A helical minibinder against a bacterial DUF4760 domain-containing protein

A protein surface that mixes hydrocarbon with charge poses two problems at once. Its nonpolar side chains can be shielded from water only by a partner of matching shape, while its polar groups need new partners for any water they give up. The target here, a bacterial DUF4760 domain-containing protein, presented such a surface: a largely helical site where leucine, methionine, valine and tyrosine lay among basic and acidic residues.

The target sequence was: MDLQTVQLSIQAFSSTVVACGIVFAGLQFRHWRRVAHVSNFTKLVELQMHLREMRVEDPSLAEVYRHDTLGMRDSREVQEYFFNLMQLSVFEIVWFSRQEGLLPRDYFESWEKRMREIAAEESFRRMFTGPSMKIMHDDFQRYIATLVDSTPPRPAPATPPVTIHTPPAGA

The starting design, a minibinder of 70 residues, was: SEPERKKEAARVRLQEGDNRKDALLEIIAANPDDPEVVSKAIDGYEQVLGEAVETVREAAKVIKAEKAAQ

The two are predicted to dock like this:
Amino acid sequence: MDLQTVQLSIQAFSSTVVACGIVFAGLQFRHWRRVAHVSNFTKLVELQMHLREMRVEDPSLAEVYRHDTLGMRDSREVQEYFFNLMQLSVFEIVWFSRQEGLLPRDYFESWEKRMREIAAEESFRRMFTGPSMKIMHDDFQRYIATLVDSTPPRPAPATPPVTIHTPPAGA
Amino acid sequence: SEPERKKEAARVRLQEGDNRKDALLEIIAANPDDPEVVSKAIDGYEQVLGEAVETVREAAKVIKAEKAAQ
């Protein structure tokens, strides 16, 4: 094997190693950008949830958020509204993590199933059709609206059985 | 009355803060891969939330005083 062939082979190998290193560095940079996106989004959602938590703890604070609480004078209605909004915000983080490829599909599907169960509840549906919801991501707004529309509402509790204490309804 | 003027001032400040939050979120959405722009926008968002928390705490005192007077 002549010297020129050995030198060209070493140069080709070294160039390949450098190119692989550059590709690997590019893939690592892309991964860290996605992690940063999810981290930043999570921080923004958590900061917003702090104000919502204050209203769960003290529903009277709803008086300064009039647009968010149209006609809600009952402390329980205020607490249910913001608790459900906090649950929705947690799911928004989960959804965003999935969109960025940082959450396994099976794990996301488990959260989606739980969210459908929550979306069937009357209290959640009242929150969802209430005044301004502060969802951070427009694509999530569309996604969650579709999820709610495709979820049958939980039936109202049945009237007590008529066999003992309530006259039968007329035929 | 003075308590209702104070509560209305708080509502206006909170709405203005919400508008600023929305604008900062738009900046982040438009520049997701620019770390300097995103970092500054998150700092601004955090400042707006801090101001909102203080506005809410001040309003809580007004609401508490109103209830005590009833």
């Amino acid at each position: 094997m002549d010297l020129q062939t050995v030198q060209l082979s070493i140069q080709a190998f070294s160039s390949t190693v450098v190119a692989c290193g550059i590709v690997f560095a590019g893939l690592q940079f892309r991964h860290w950008r996605r992690v940063a996106h999810v981290s930043n989004f999570t921080k923004l959602v958590e900061l917003q949830m702090h104000l919502r938590e204050m209203r769960v703890e003290d529903p009277s604070l709803a008086e300064v958020y009039r647009h968010d609480t149209l006609g809600m004078r009952d402390s329980r209605e205020v607490q249910e509204y913001f608790f459900n909004l906090m649950q929705l915000s947690v799911f928004e983080i989960v959804w965003f993590s999935r969109q960025e490829g940082l959450l396994p599909r099976d794990y996301f599907e488990s959260w989606e199933k739980r969210m459908r169960e929550i979306a069937a509840e009357e209290s959640f549906r009242r929150m969802f059709t209430g005044p301004s919801m502060k969802i951070m991501h427009d694509d999530f707004q569309r996604y969650i609206a579709t999820l709610v529309d495709s979820t049958p509402p939980r039936p109202a509790p049945a009237t007590p059985p008529v066999t003992i204490h309530t006259p039968p309804a007329g035929a | 009355s003075e308590p209702e003027r104070k509560k209305e001032a708080a509502r206006v400040r909170l709405q203005e803060g919400d508008n600023r939050k929305d604008a900062l979120l738009e900046i982040i959405a438009a520049n997701p891969d620019d770390p300097e722009v995103v970092s500054k926008a998150i700092d601004g968002y955090e400042q707006v939330l801090g101001e909102a928390v203080e506005t809410v705490r001040e309003a809580a005192k007004v609401i508490k005083a109103e209830k005590a007077a009833q």

All structures and outcomes were computed rather than measured, with each mutation's effect inferred from how a model rated the predicted interface.

In the starting complex, the binder's second helix ran along the target from Asn40, past Leu44, Leu47, Leu51 and Met54, to Leu61 and Val64. Its first helix met target Glu63, Val64 and Tyr65, and the connecting loop lay against target Arg33 and His37. Each round made one or more mutations in the best binder so far, the incumbent, and compared the variant with it.

The first round tested I42Q, which was predicted to be harmful. Ile42, in the binder's second helix, had rested against target Asn40 and Lys43. Although both are polar, lysine has a hydrocarbon stem, and a branched nonpolar side chain may have suited it better than a flexible amide. The variant could not be placed reliably on the target, so its contacts were unknown.

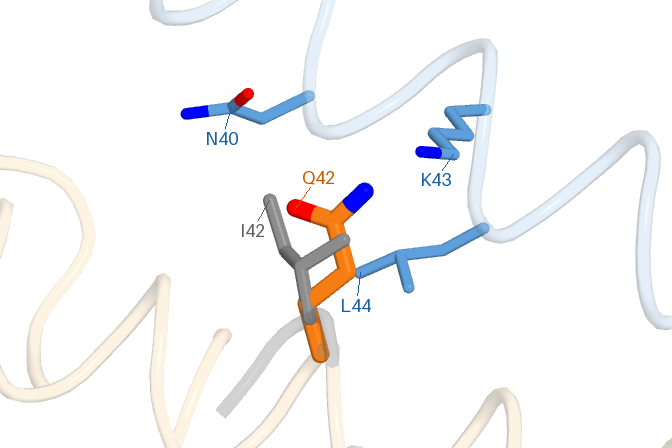
The I42Q mutation, with the old side chain in gray, the new one in orange and target Asn40, Lys43 and Leu44 in blue. In every panel, a dashed line is a polar contact in that particular model; the description keeps to bonds found in a majority of the models.

Round two combined L14Y and D18A in the first helix, and predicted affinity fell sharply. Binder Leu14 had lain against target Val64 and Tyr65, whereas binder Asp18 had no consistent partner. No dependable arrangement emerged for the variant. The aromatic ring may have been too bulky, but its effect could not be separated from the removal of the carboxylate.

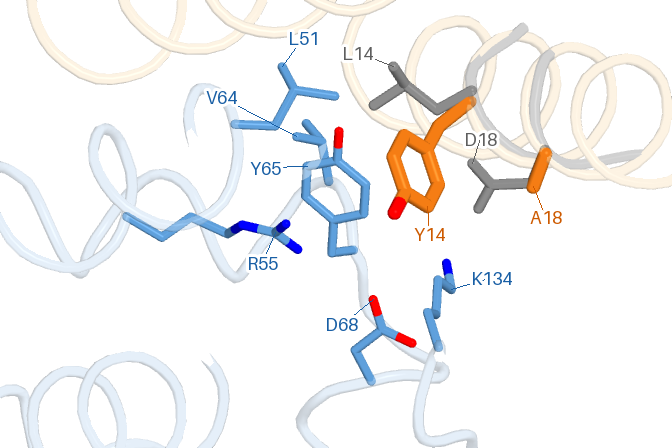
L14Y and D18A, overlaid on the incumbent's pose, near target Leu51, Arg55, Val64, Tyr65, Asp68 and Lys134.

In round three, I42T with A60I was strongly disfavored by the calculation. Threonine offered less hydrocarbon than isoleucine to target Asn40 and Lys43, while the second mutation added bulk where binder Ala60 had only grazed target Leu61. Either change could have been responsible, and the binding geometry was left uncertain.

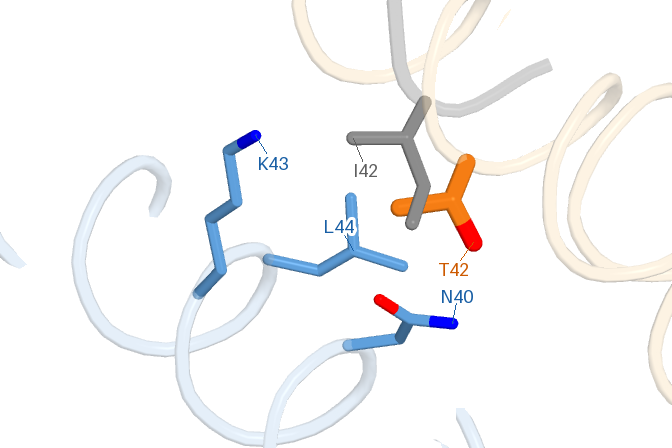
I42T beside target Asn40, Lys43 and Leu44.

A10E, in round four, was predicted to be harmless but brought no gain. Ala10 in the binder's first helix had sat against target Val64. The glutamate only brushed that valine, and binder Arg11 lost its packing against target Arg66. Those contacts apparently mattered little, and the incumbent was retained.

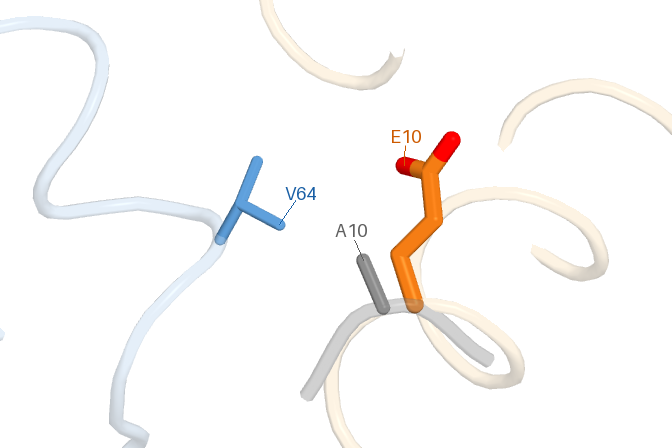
A10E beside target Val64.

Round five introduced A59K, which was expected to hurt badly. Binder Ala59 had met target Val64 from the second helix, and with lysine there the model found no convincing complex. A methyl group probably fitted where a long, charged side chain could find neither room nor water.

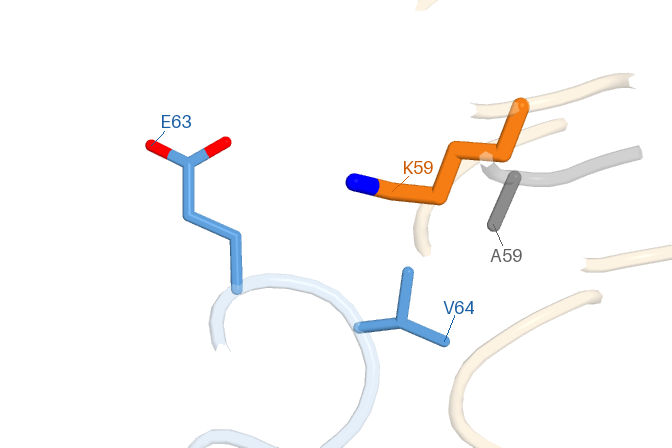
A59K with target Glu63 and Val64.

The sixth round's mutation, E46L, was computed to be highly unfavorable. Binder Glu46, in the second helix, had formed a salt bridge with target Lys43 while leaning on target Leu47. Leucine could supply hydrocarbon but no charge, which suggested that the position benefited from a polar or acidic tip. With the variant's placement unresolved, the loss could not be pinned on the salt bridge itself.

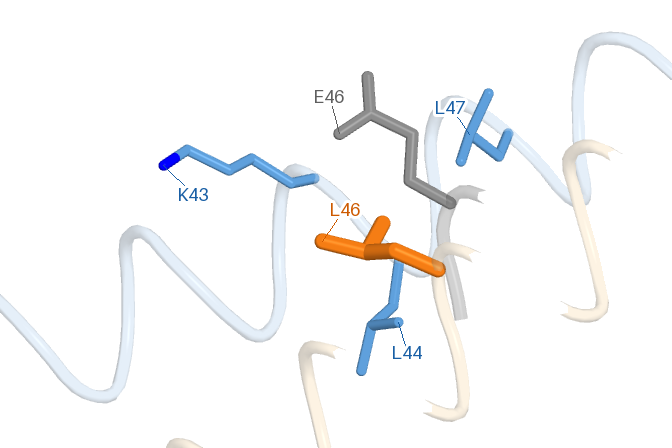
E46L among target Lys43, Leu44 and Leu47.

Round seven paired L49G with I63K, and predicted affinity dropped steeply. Both lay in the second helix, where binder Leu49 had covered target Leu47 and Leu51, and binder Ile63 had covered target Ser60 and Leu61. Glycine removes a side chain and tends to loosen a helix, while lysine would bring charge up to a leucine. Either might explain why the variant had no well-defined position on the target.

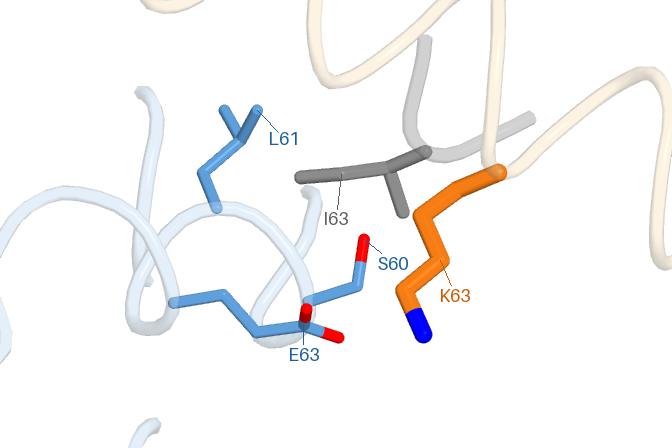
I63K, superimposed on the incumbent's pose, with target Ser60, Leu61 and Glu63.

In round eight, the loop mutation D33Y left predicted affinity about the same. Binder Asp33 had made a salt bridge to target Arg33 and a hydrogen bond to target His37, whereas the tyrosine made only a backbone hydrogen bond with that arginine. Binder Pro35 gained contacts with target Ala36, His37 and Asn40, while binder Ala10, Leu25 and Ala52 lost packing elsewhere. Gains and losses seemed to cancel, and the mutation was not kept.

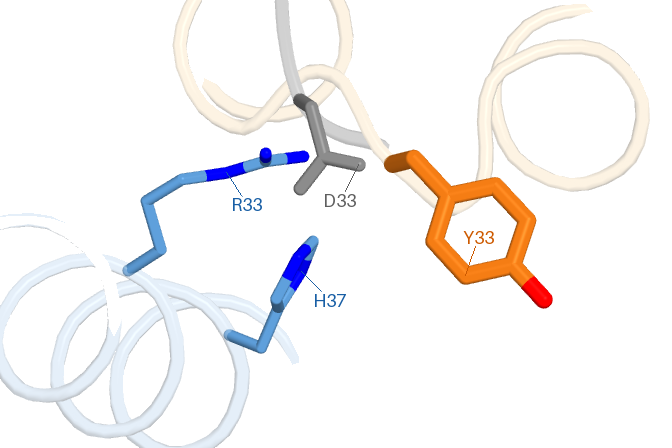
D33Y next to target Arg33 and His37.

A60M and K67Y, tested together in round nine, were predicted to be very harmful. Near the end of the second helix, binder Ala60 and Lys67 had made only glancing contact with target Leu61 and Ser60, respectively. Such slight contacts did not explain the loss, and the variant gave no trustworthy structure of the complex. Crowding was possible, since both variants that enlarged binder position 60 fared poorly, but neither changed it alone.

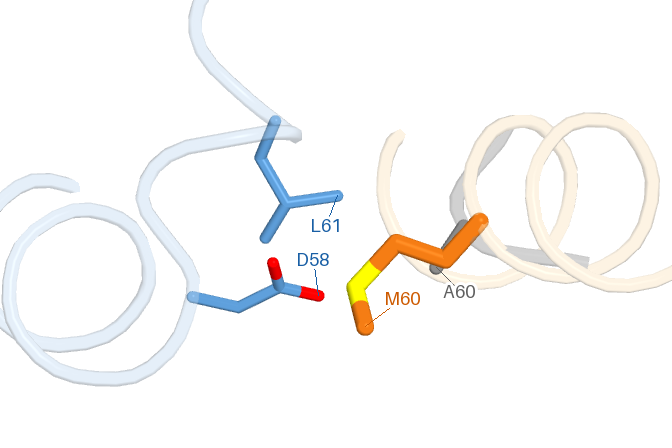
A60M, laid onto the incumbent's pose, near target Asp58 and Leu61.

Round ten brought I28F and Y45R, a pair that the calculation heavily disfavored. Binder Ile28, in the first helix, had scarcely reached target Leu44, but binder Tyr45, in the second, had lain across target Leu44 and Leu47. Replacing that ring with a charged group plausibly spoiled a nonpolar contact, although the phenylalanine may also have contributed. The new contacts could not be assigned, and the starting design remained the incumbent.

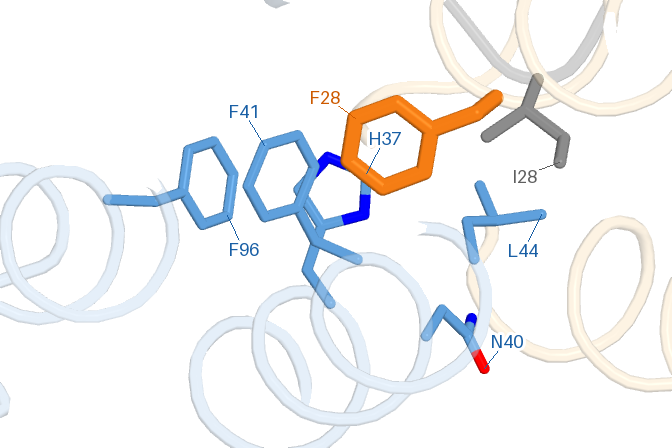
I28F with target His37, Asn40, Phe41, Leu44 and Phe96.

Round eleven tested V53M, which was predicted to be helpful. Val53, in the middle of the binder's second helix, had touched target Leu51 and Met54. Methionine kept both and extended to target His50, so its longer, flexible chain probably covered the surface more fully. The salt bridge from binder Glu46 to target Lys43 disappeared, implying that this ion pair was dispensable here. The variant became the incumbent.

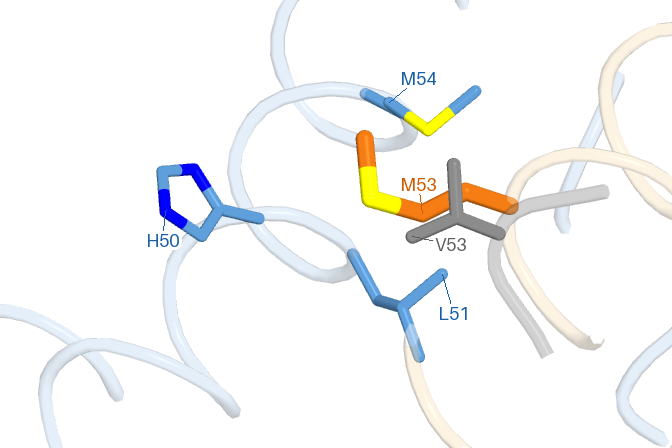
V53M against target His50, Leu51 and Met54.

With L14I and V56M in round twelve, predicted affinity rose. Binder Ile14 met target Val64 and Tyr65 just as leucine had. In the second helix, binder Met56 preserved the valine's contacts with target Met54, Leu61 and Tyr65 and added target Arg55. Binder Asp18 and Lys21 also gained hydrogen bonds to target Tyr65, with the aspartate packing against it as well. The methionine's reach was a plausible cause, though this round alone could not divide the credit. Both mutations were carried forward.

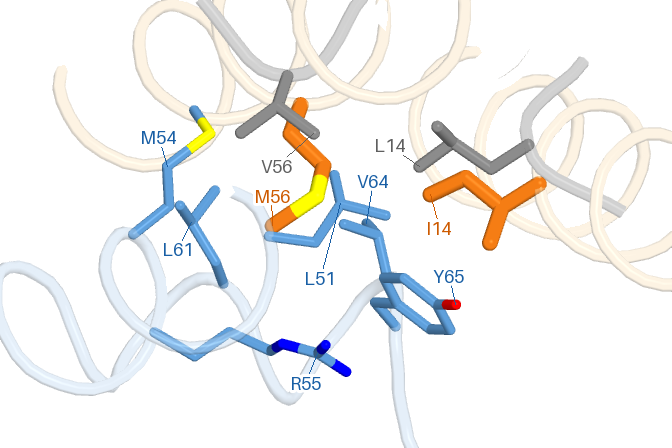
V56M and L14I with target Leu51, Met54, Arg55, Leu61, Val64 and Tyr65.

K21I, in round thirteen, was computed to be strongly unfavorable and was not retained. Lys21 in the binder's first helix had hydrogen-bonded to target Tyr65, whereas isoleucine found no lasting partner. Packing was also lost between binder Lys7 and target Val64, and between binder Leu25 and target Met136. A long polar side chain may have helped to seat this helix in a way that a branched hydrocarbon could not.

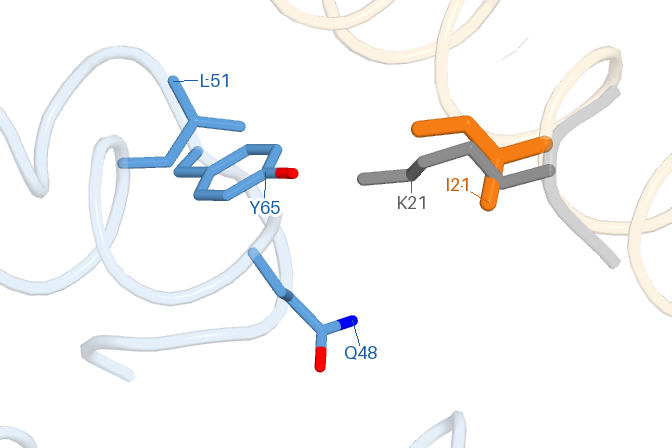
K21I near target Gln48, Leu51 and Tyr65.

Round fourteen made A52Q in the second helix, and the calculation favored it. Like the alanine, glutamine lay against target Leu51, perhaps covering more of it with its methylene groups, and binder Leu49 now reached target His50. Binder Leu25 lost contact with target Met136, and binder Lys21 lost its hydrogen bond to target Tyr65, so those losses alone were unlikely to explain the preceding result. This variant became the incumbent.

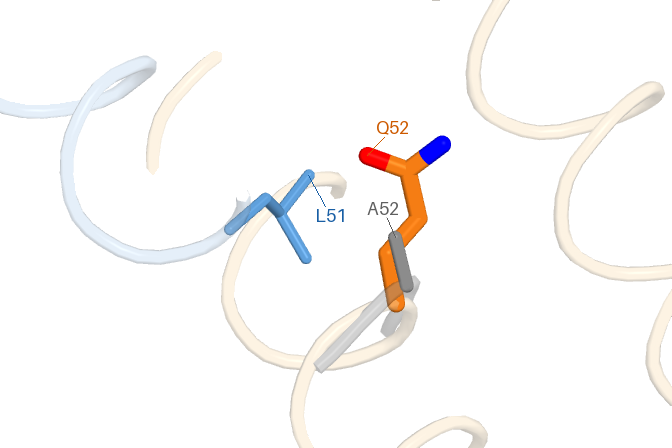
A52Q beside target Leu51.

In round fifteen, K7E with D18N was expected to hurt. Lys7 in the binder's first helix had paired with target Glu63 and touched target Val64, but glutamate did neither. Binder Ala10 and Ile14 also slipped off that valine, and binder Ile63 left target Leu61. Because binder Asn18 preserved the aspartate's contacts with target Tyr65, charge repulsion at position 7 was the likelier cause, though it was not tested alone. The incumbent stood.

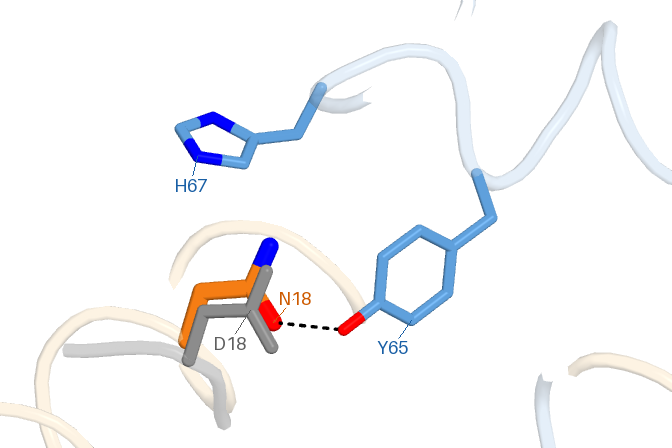
D18N with target Tyr65 and His67.

Round sixteen tested the reversion I14L, which was computed to be neutral. Both isomers packed against target Val64 and Tyr65, although binder Ile63 lost touch with target Leu61 in the variant. Their equivalence pointed to V56M as the main source of the gain in round twelve. The incumbent kept its isoleucine.

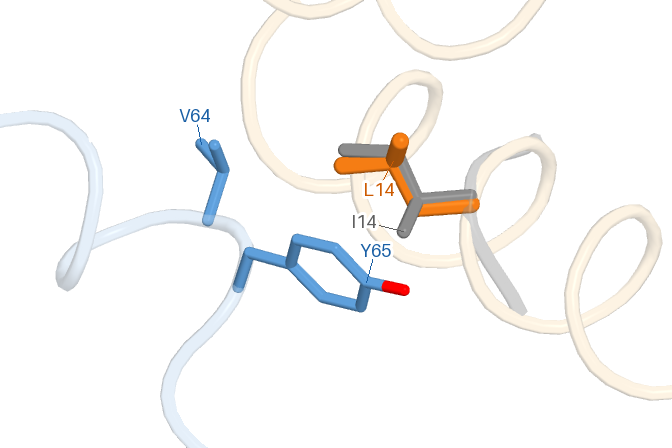
I14L against target Val64 and Tyr65.

The best design overall was the incumbent from round fourteen, carrying L14I, A52Q, V53M and V56M, and its predicted affinity was far above that of the start.

Its sequence was: SEPERKKEAARVRIQEGDNRKDALLEIIAANPDDPEVVSKAIDGYEQVLGEQMETMREAAKVIKAEKAAQ

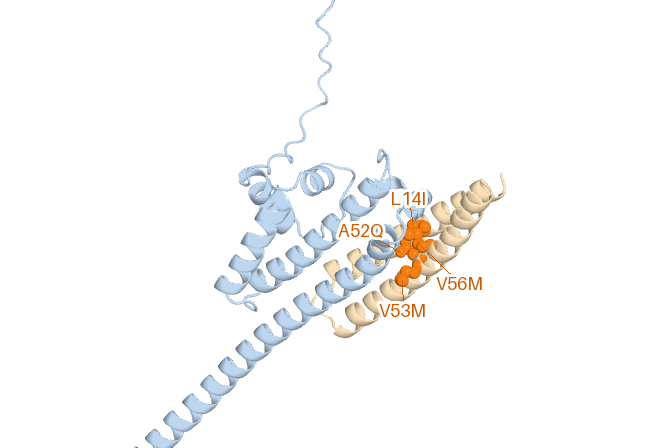
The whole final complex, with the target in pale blue, the binder in pale orange and the side chains that differ from the start as orange spheres.

Taken together, the predictions favored a binder that laid a long nonpolar face over target Leu44, Leu47, Leu51, Met54, Leu61 and Val64. The binder's second helix supplied most of it through Ile42, Tyr45, Leu49 and Ile63, although only the first of these was mutated alone. Long, flexible methionines were preferred to valines at binder positions 53 and 56, and glutamine to alanine at 52, while position 59 was better left as alanine than made lysine. Either leucine or isoleucine served at position 14, opposite target Val64 and Tyr65.

Around that face, the predictions favored keeping the binder's polar residues: Glu46, Lys21, probably Lys7 opposite target Glu63, and perhaps a hydrogen-bonding group at position 18 beside target Tyr65. Binder positions 10 and 33 each tolerated a very different side chain. The changes to avoid, on this computed evidence, were polar or charged groups at binder positions 42 and 59, branched hydrocarbons at 21 and 46, and, less certainly, positive charge at 45 or 63, glycine at 49 and added bulk at 14 or 60.